Designing a minibinder against an aspartate kinase

A phenylalanine on one of the target's helices gives this site its character, offering a broad, oily ring beside a glycine-rich turn and the edge of a strand. The target is aspartate kinase from a candidate division Zixibacteria bacterium, possibly just one domain of it, and the binder has 91 residues. Every structure and binding effect here is a computed estimate that experiments would have to confirm.

Target sequence: MADITLTKNVKVAEVVVHQVPDQPGIAAEIFGQLGQRGFNVELVISSPGVGKHANISFAVKIDELDDVLKVLEELKPDINFEKVSYRENIGLLTLSWHMLSSQPGSAGRIFGTLSKKGINIQSISTSLSSITVVVRVDQIDEAEACLKEEFGI

Starting binder: NDDEEYNNEVTIVLEYPKLVSKEEAIERLKFEFLGSEKFKKESPGLAKVLKKDLKIIEKSEEIRVGKFAITKLEINGKDKTIVRLQLKYKN

Structure prediction before any mutation:
């Protein structure tokens, strides 16, 4: 019997590394260094920067944020990114189900449900069995309730 | 008069654990994001644009489809495939 689950994590921070050189292996070095320290990094998103650069966003546990920032500052001379920014006013909602990838439009259904309630969605990340949305922490309880109702949880 | 401004932005990321063709990645994106009947009514042309105009979308031009504007579609991979779709939308 496969049940749909919805989990909420408000103990995260978003980290953005700005203007990372868009070269092979640079992102792998950043996450390799973080992984060596045991930091769990989620929701990696690359977006274009200026020139041949990119901005890399990811989520970390909020109680690990300061240590992650220290590692990034240690890497700055070698990787030559511009700056690091972060914000702590976000949370994650993850919908999990074994059959999720076989259901048409689950991500759009989540998006439509939340957007119609005026809940801002910063990103939606999908895998074979889960969908994670990033929302502001001050809207996450409302978002959780809406998704529970929509998916019968 | 100013109700038509795109004032919201969302990034949709699909991660596939295998390297797949761009065509398969687009079909997964269409299935996972655009496959619900409710959402199809709000975005009737979006699926068609994603398949038909892939080369235009990959050039990072803004493409308006109803209340949505596609501002980026990237499909990248080495050991896995990552599809990233950025949308602006009215609401």
């Amino acid at each position: 019997m496969a049940d749909i689950t919805l989990t909420k994590n408000v103990k995260v921070a978003e980290v953005v590394v700005h203007q990372v050189p868009d070269q092979p292996g640079i992102a792998a070095e950043i996450f390799g260094q973080l992984g060596q320290r045991g930091f769990n990094v989620e929701l990696v998103i690359s977006s274009p920067g200026v020139g041949k650069h990119a901005n890399i966003s990811f989520a970390v546990k909020i109680d690990e944020l300061d240590d992650v920032l220290k590692v990034l500052e240690e890497l700055k001379p070698d990787i030559n990114f511009e700056k690091v920014s972060y914000r702590e006013n976000i949370g994650l909602l993850t919908l999990s189900w074994h059959m999720l990838s076989s259901q048409p439009g689950s991500a759009g259904r989540i998006f439509g449900t939340l957007s119609k309630k005026g809940i801002n969605i910063q990103s939606i990340s999908t895998s074979l069995s889960s969908i994670t949305v990033v929302v502001r922490v001050d809207q996450i309880d409302e978002a959780e309730a809406c998704l529970k109702e929509e998916f019968g949880i | 008069n100013d109700d038509e401004e795109y004032n919201n932005e969302v990034t949709i990321v699909l991660e596939y654990p295998k390297l797949v063709s761009k065509e398969e990645a687009i079909e997964r994106l269409k299935f996972e994001f655009l496959g619900s009947e409710k959402f199809k009514k709000e975005s009737p042309g979006l699926a068609k644009v994603l398949k038909k105009d892939l080369k235009i979308i990959e050039k990072s031009e803004e493409i308006r489809v109803g209340k949505f504007a596609i501002t980026k579609l990237e499909i990248n991979g080495k050991d896995k495939t990552i599809v990233r779709l950025q949308l602006k939308y009215k609401n």

That ring is the target's Phe111, initially touched by binder residues including Val10, Phe33 and Phe39. The binder's first strand pairs with target Gln122 to Thr126, and its first helix meets target Ser102 to Gly108. Each step mutates the current lead, meaning the best binder so far.

Q: Is F33H a predicted upgrade over the starting design?

A: No, it is a large downgrade. Binder Phe33, in the first helix, rests against target Ala107, Gly108 and Phe111. With histidine, the complex cannot be placed reliably, so the new contacts are unknown. A smaller, polar ring probably suits this nonpolar patch poorly.

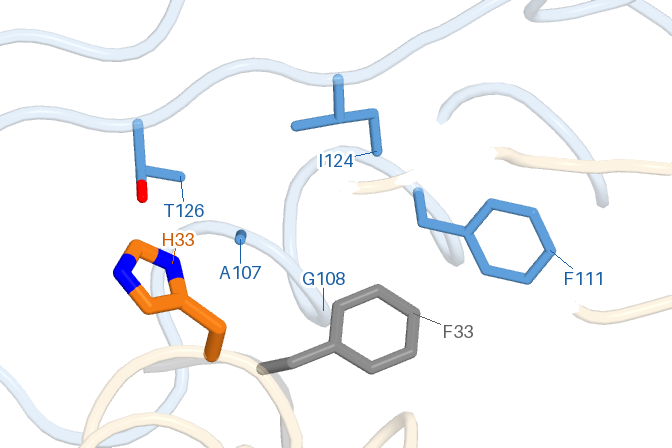
F33H laid onto the earlier pose near target Ala107, Gly108 and Phe111, with the old side chain gray, the new one orange and target residues blue. These views use one predicted model apiece and draw its polar contacts as dashes; a bond that most other predictions lack is treated as absent in the text.

Q: Is predicted binding preserved in the L73E variant?

A: It is preserved and greatly improved. Leu73, on the binder's second strand, has no lasting target contact, whereas glutamate hydrogen-bonds to the backbone of target Ala28. The pose also shifts, bringing binder Ile12 against target Ile124 while binder Val13 leaves target Ile45, so the gain may reflect more than the new bond. L73E is carried forward.

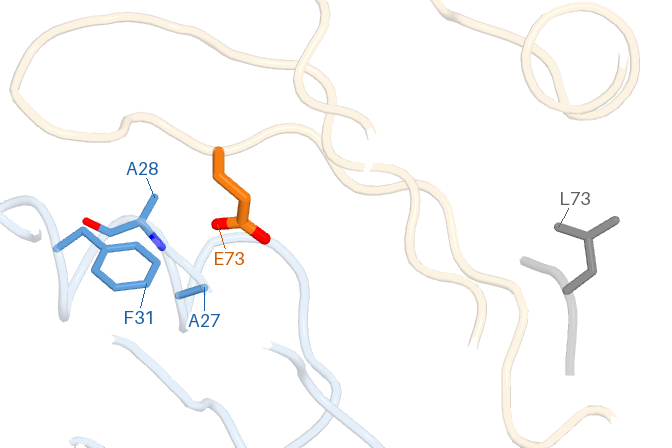
L73E near target Ala27, Ala28 and Phe31, with the old binder laid onto the new pose.

Q: How does V13I compare with the current lead in predicted affinity?

A: It outperforms the lead. Val13, in the binder's first strand, makes backbone hydrogen bonds with target Ile124 and Thr126 and touches Ser125. Isoleucine keeps these and also reaches target Ile45. It remains a branched, strand-friendly residue, and its extra carbon plausibly fills a gap. V13I joins L73E in the lead.

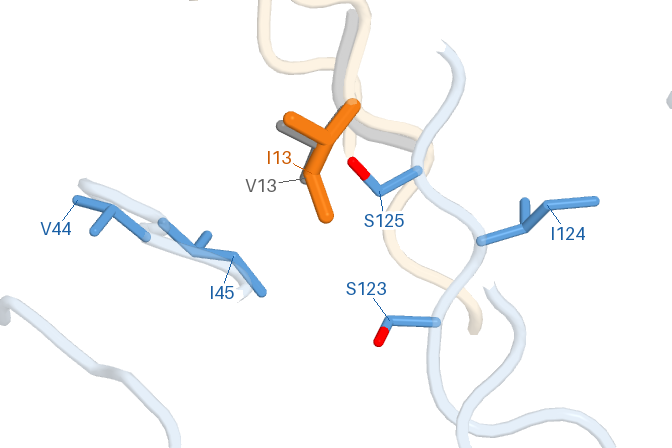
V13I beside target Ile45, Ile124 and Ser125.

Q: Should F33H, tried on this lead, go into affinity maturation?

A: No, it is predicted to undermine binding severely. Binder Phe33 now lies against target Ala107, Gly108 and Ile124, and histidine again leaves no dependable model of the complex. The same result in both backgrounds suggests that this spot prefers a hydrophobic ring.

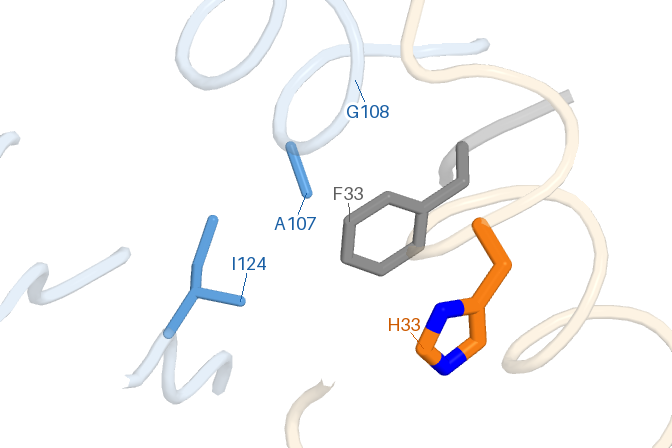
F33H laid onto the earlier pose near target Ala107, Gly108 and Ile124.

Q: Where does F31L/E32I stand relative to the current lead?

A: Behind it in predicted binding. In the binder's first helix, Phe31 covers target Ser102, Gln103 and Pro104, while leucine covers only the proline. Ile32 retains the backbone bonds of Glu32 and adds contact with target Ala107 and Thr126. Reduced loop coverage could explain the drop, but the mutations are not tested separately.

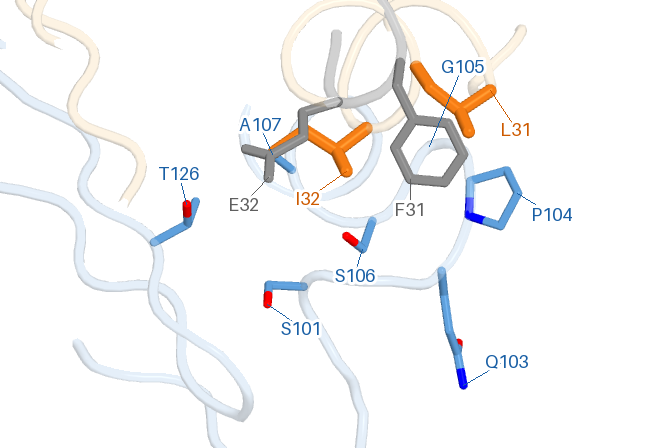
F31L/E32I near target Gln103, Pro104, Ala107 and Thr126.

Q: Is R64N/I75F likely to harm binding?

A: Yes, the pair is predicted to be harmful. Arg64, in a binder loop, forms a salt bridge with target Asp22, and asparagine finds no regular partner. On the binder's second strand, Ile75 touches target Val44, and phenylalanine adds the target's Phe31. Meanwhile, binder Arg28 loses its hydrogen bonds to target Thr126 and Ser127. Either mutation could be responsible.

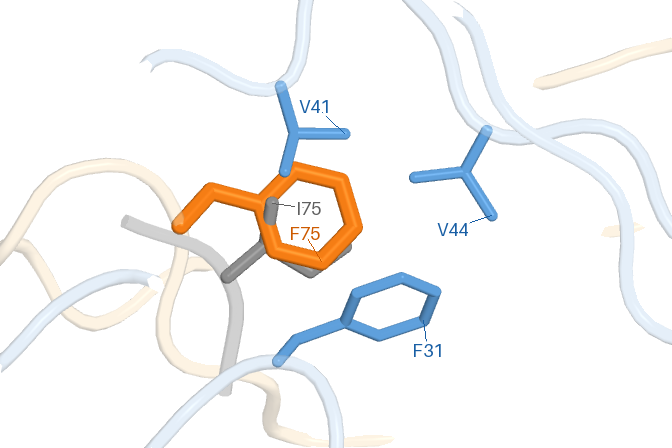
I75F beside target Phe31, Val41 and Val44.

Q: Is T11S a predicted upgrade over the current lead?

A: No, it is a sideways move, and the lead keeps threonine. In the binder's first strand, both residues touch target Ile45 and make backbone bonds with Gln122 and Ile124; serine also meets Ser123. The position seems to work mainly through its backbone, leaving the threonine methyl dispensable.

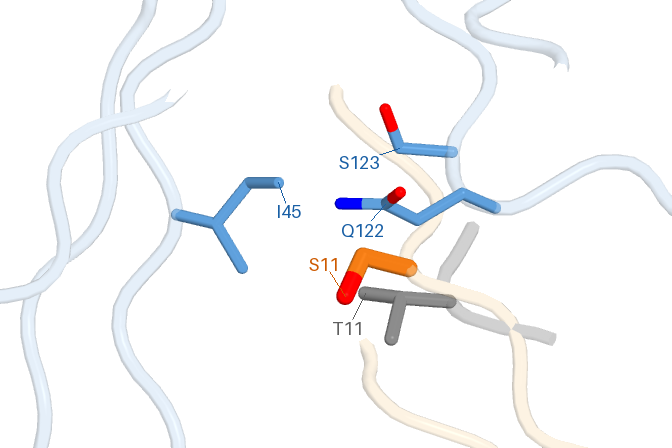
T11S beside target Ile45, Gln122 and Ser123.

Q: Is predicted binding preserved with F39N?

A: No, it is sharply reduced. Phe39, in the binder's second helix, sits against target Gly108 and Phe111, but asparagine touches only the glycine. Glycine has no side chain, so a ring can lie close over it while meeting its aromatic neighbour. A short polar amide is probably a poor substitute.

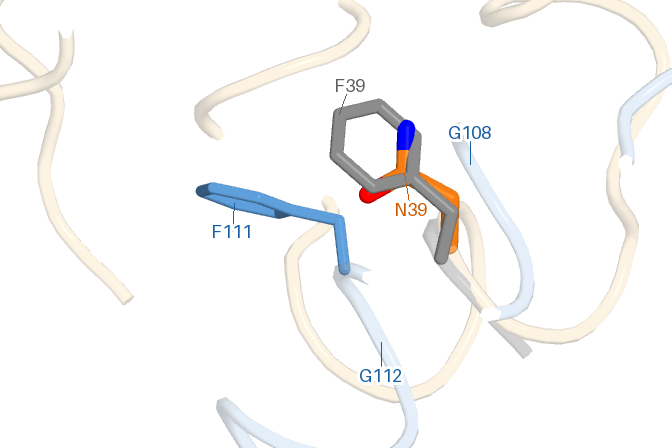
F39N near target Gly108, Phe111 and Gly112.

Q: How does F39T compare with the current lead in predicted affinity?

A: It falls short. Threonine likewise keeps target Gly108 and loses Phe111. Binder Phe33 and Ser36 also come away from Gly108, and Ser36 loses its bond to target Arg109. The drop is milder than with asparagine, perhaps because threonine has some nonpolar surface, but neither replaces the ring's reach.

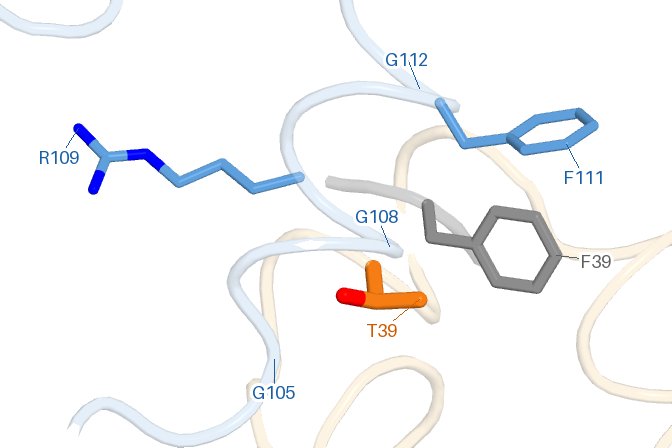
F39T near target Gly108, Arg109 and Phe111.

Q: Should I12F/F31Y go into affinity maturation?

A: No, the pair is predicted to weaken binding greatly. Ile12, in the binder's first strand, contacts target Ile124, and binder Phe31 covers the loop around target Pro104. The variant has no trustworthy placement on the target. Both side chains grow, so crowding is conceivable, but neither can be singled out.

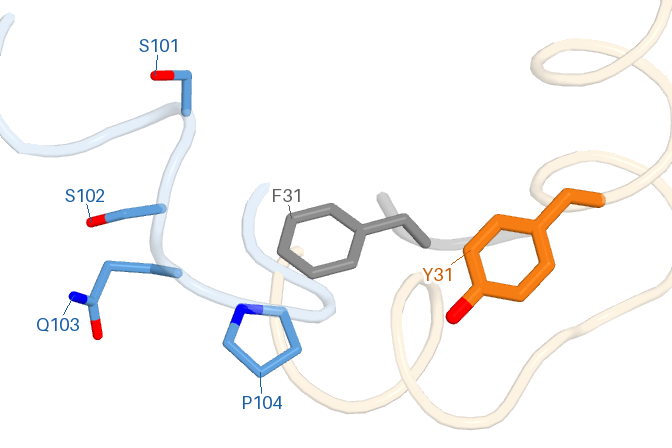
F31Y laid onto the earlier pose beside target Ser101 to Pro104.

Q: Where does F31Y/E32L stand relative to the current lead?

A: Behind it in predicted binding. Binder Tyr31 still touches target Gln103 and Pro104, and trades phenylalanine's contact with Ser102 for a hydrogen bond to its backbone. Leu32 keeps the backbone bonds to target Ser106, Ala107 and Gly108. Elsewhere, binder Ile13 loses target Ile45. The local contacts do not clearly explain the decline. Because tyrosine can be accommodated here, I12F may account for the previous step's larger drop.

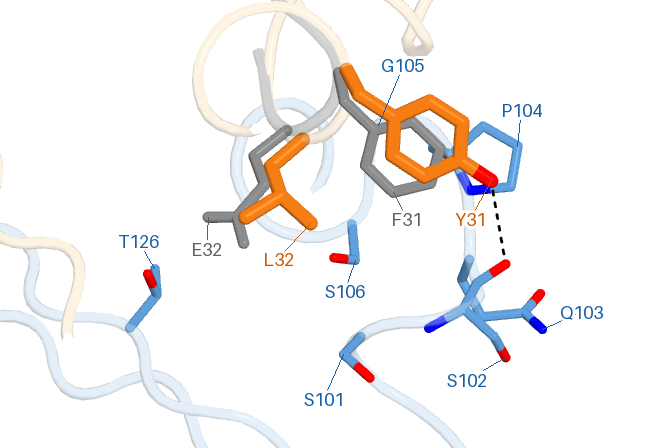
F31Y/E32L beside target Ser102, Gln103, Pro104 and Ser106.

Q: Is F31T likely to harm binding?

A: Yes, it is predicted to be harmful. Binder Thr31 retains the backbone bond with target Gly105 but gives up the ring's contacts with Ser102, Gln103 and Pro104. Next door, binder Glu32 loses its bond to target Ser106. This mutation isolates position 31 and suggests that covering the loop matters.

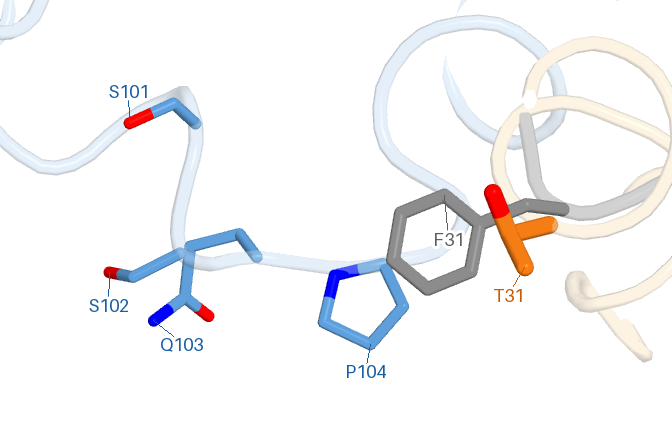
F31T beside target Ser101 to Pro104.

Q: Is S36A a predicted upgrade over the current lead?

A: No, it is a downgrade. Ser36, in the loop after the binder's first helix, touches target Gly105 and Gly108 and hydrogen-bonds to the backbone of Arg109. Alanine touches these same residues but lacks the hydroxyl. The missing bond is the likeliest cause, since the site appears to reward a small polar group.

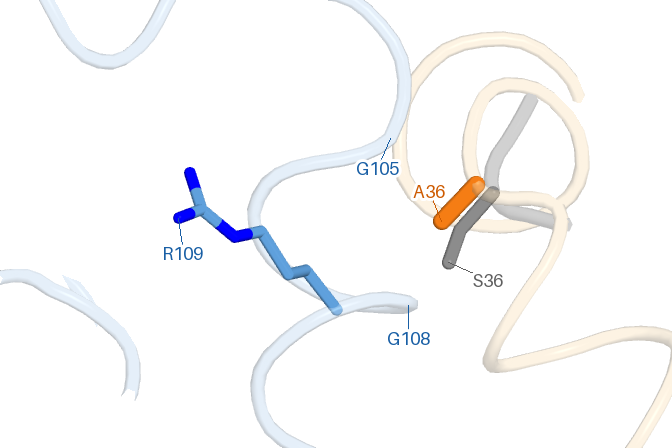
S36A beside target Gly105, Gly108 and Arg109.

Q: Is predicted binding preserved with E15T?

A: No, it is reduced. Both glutamate and threonine at this position in the binder's first strand make a backbone bond with target Thr126, so the direct contacts offer no explanation. Binder Arg28 exchanges its bonds to target Thr126 and Ser127 for one to Ser101, though that need not be the cause.

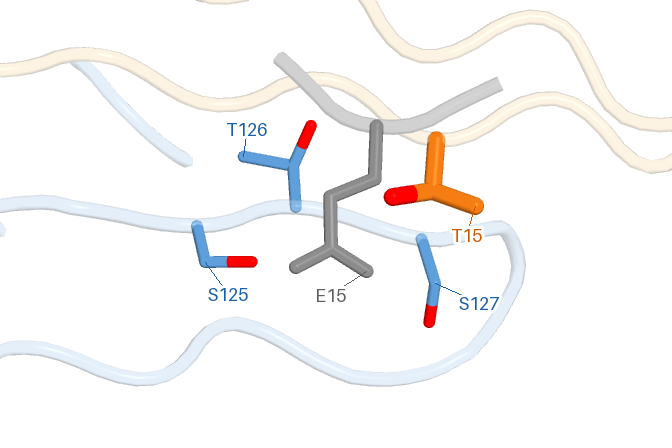
E15T beside target Ser125, Thr126 and Ser127.

Q: How does E9Y/E73Y compare with the current lead in predicted affinity?

A: It falls far short. Glu9, in the binder's first strand, only grazes target Ile121 and Gln122, and tyrosine grazes just Ile121. Binder Glu73 merely brushes target Ala27 and Phe31 in this lead, whereas tyrosine settles against them. Binder Ser36 and Arg84 lose hydrogen bonds to the target's backbone. The added bulk or the loss of negative charge may disturb the fit, with neither mutation isolated.

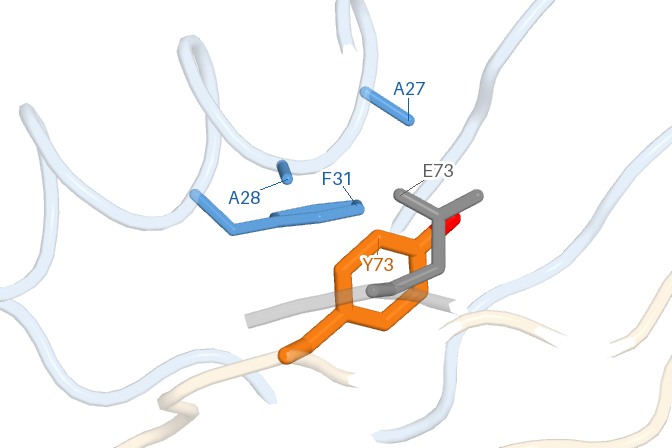
E73Y beside target Ala27, Ala28 and Phe31.

Q: Should N8G/R64N go into affinity maturation?

A: Yes, the pair is predicted to boost binding. Position 8, in the binder's first strand, makes no sustained target contact as asparagine or glycine. Binder Asn64 gives up the salt bridge with target Asp22 and touches Val50. Binder Glu73 regains its bond to target Ala28, and binder Ile75 reaches the target's Phe31. A subtle reseating may help, but neither mutation earns the credit alone. The result also hints that I75F was the burden in R64N/I75F. Both N8G and R64N enter the lead.

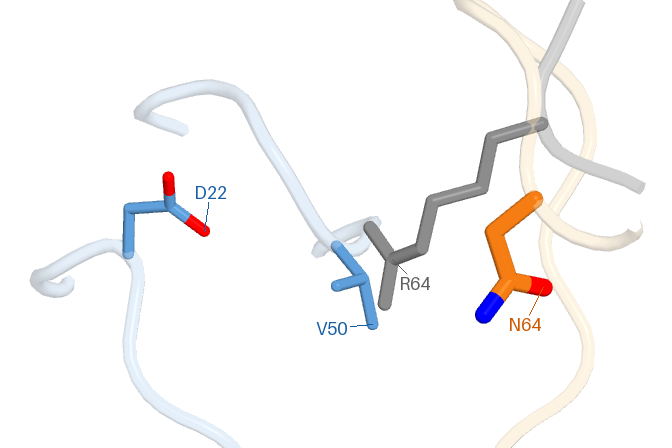
R64N near target Asp22 and Val50.

Q: Where does F31P/F39Y stand relative to the current lead?

A: Far behind it in predicted binding. Binder Phe31 covers the target's Pro104 loop and binder Phe39 meets target Gly108 and Phe111, but the variant yields no reliable complex. Proline removes a ring and can distort a helix, while tyrosine brings a hydroxyl to a nonpolar contact. Either could contribute.

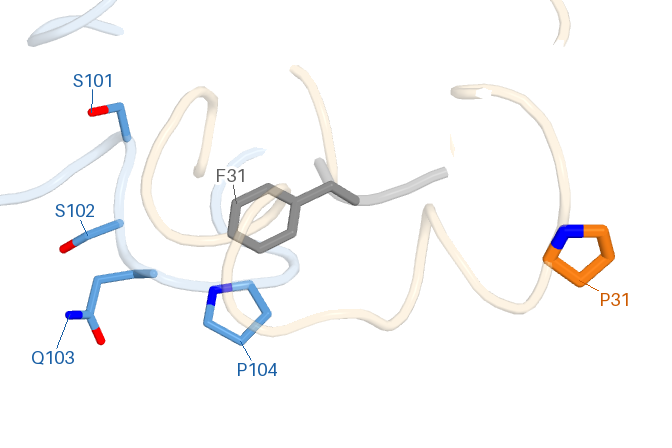
F31P laid onto the earlier pose beside target Ser101 to Pro104.

The best design overall carries N8G/V13I/R64N/L73E. Its modelled interface is confident, and it is predicted to bind far better than the starting design.

Final binder: NDDEEYNGEVTIILEYPKLVSKEEAIERLKFEFLGSEKFKKESPGLAKVLKKDLKIIEKSEEINVGKFAITKEEINGKDKTIVRLQLKYKN

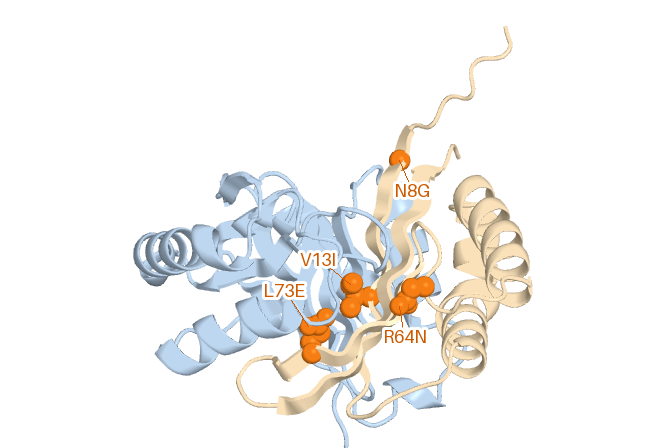
The final complex, with the target pale blue, the binder pale orange and side chains that differ from the start as orange spheres.

The predictions favor a binder that pairs its first strand with target Gln122 to Thr126. Isoleucine is preferred to valine at binder position 13, while position 11 accepts threonine or serine. They also favor phenylalanine at binder position 31 over the target's Pro104 loop, at 33 against Ala107, Gly108 and Ile124, and at 39 against Gly108 and Phe111. Between these rings, binder Ser36 offers a hydroxyl to the backbone of target Arg109.

Elsewhere in the binder, the predictions favor glutamate over leucine at 73, near target Ala28, and over threonine at 15. Gly8 and Asn64 are supported only as a pair. They argue against smaller or more polar replacements for the three phenylalanines, and against removing the Ser36 hydroxyl. New aromatics at binder positions 9, 12, 73 and 75 call for caution, although each is tested only alongside another mutation.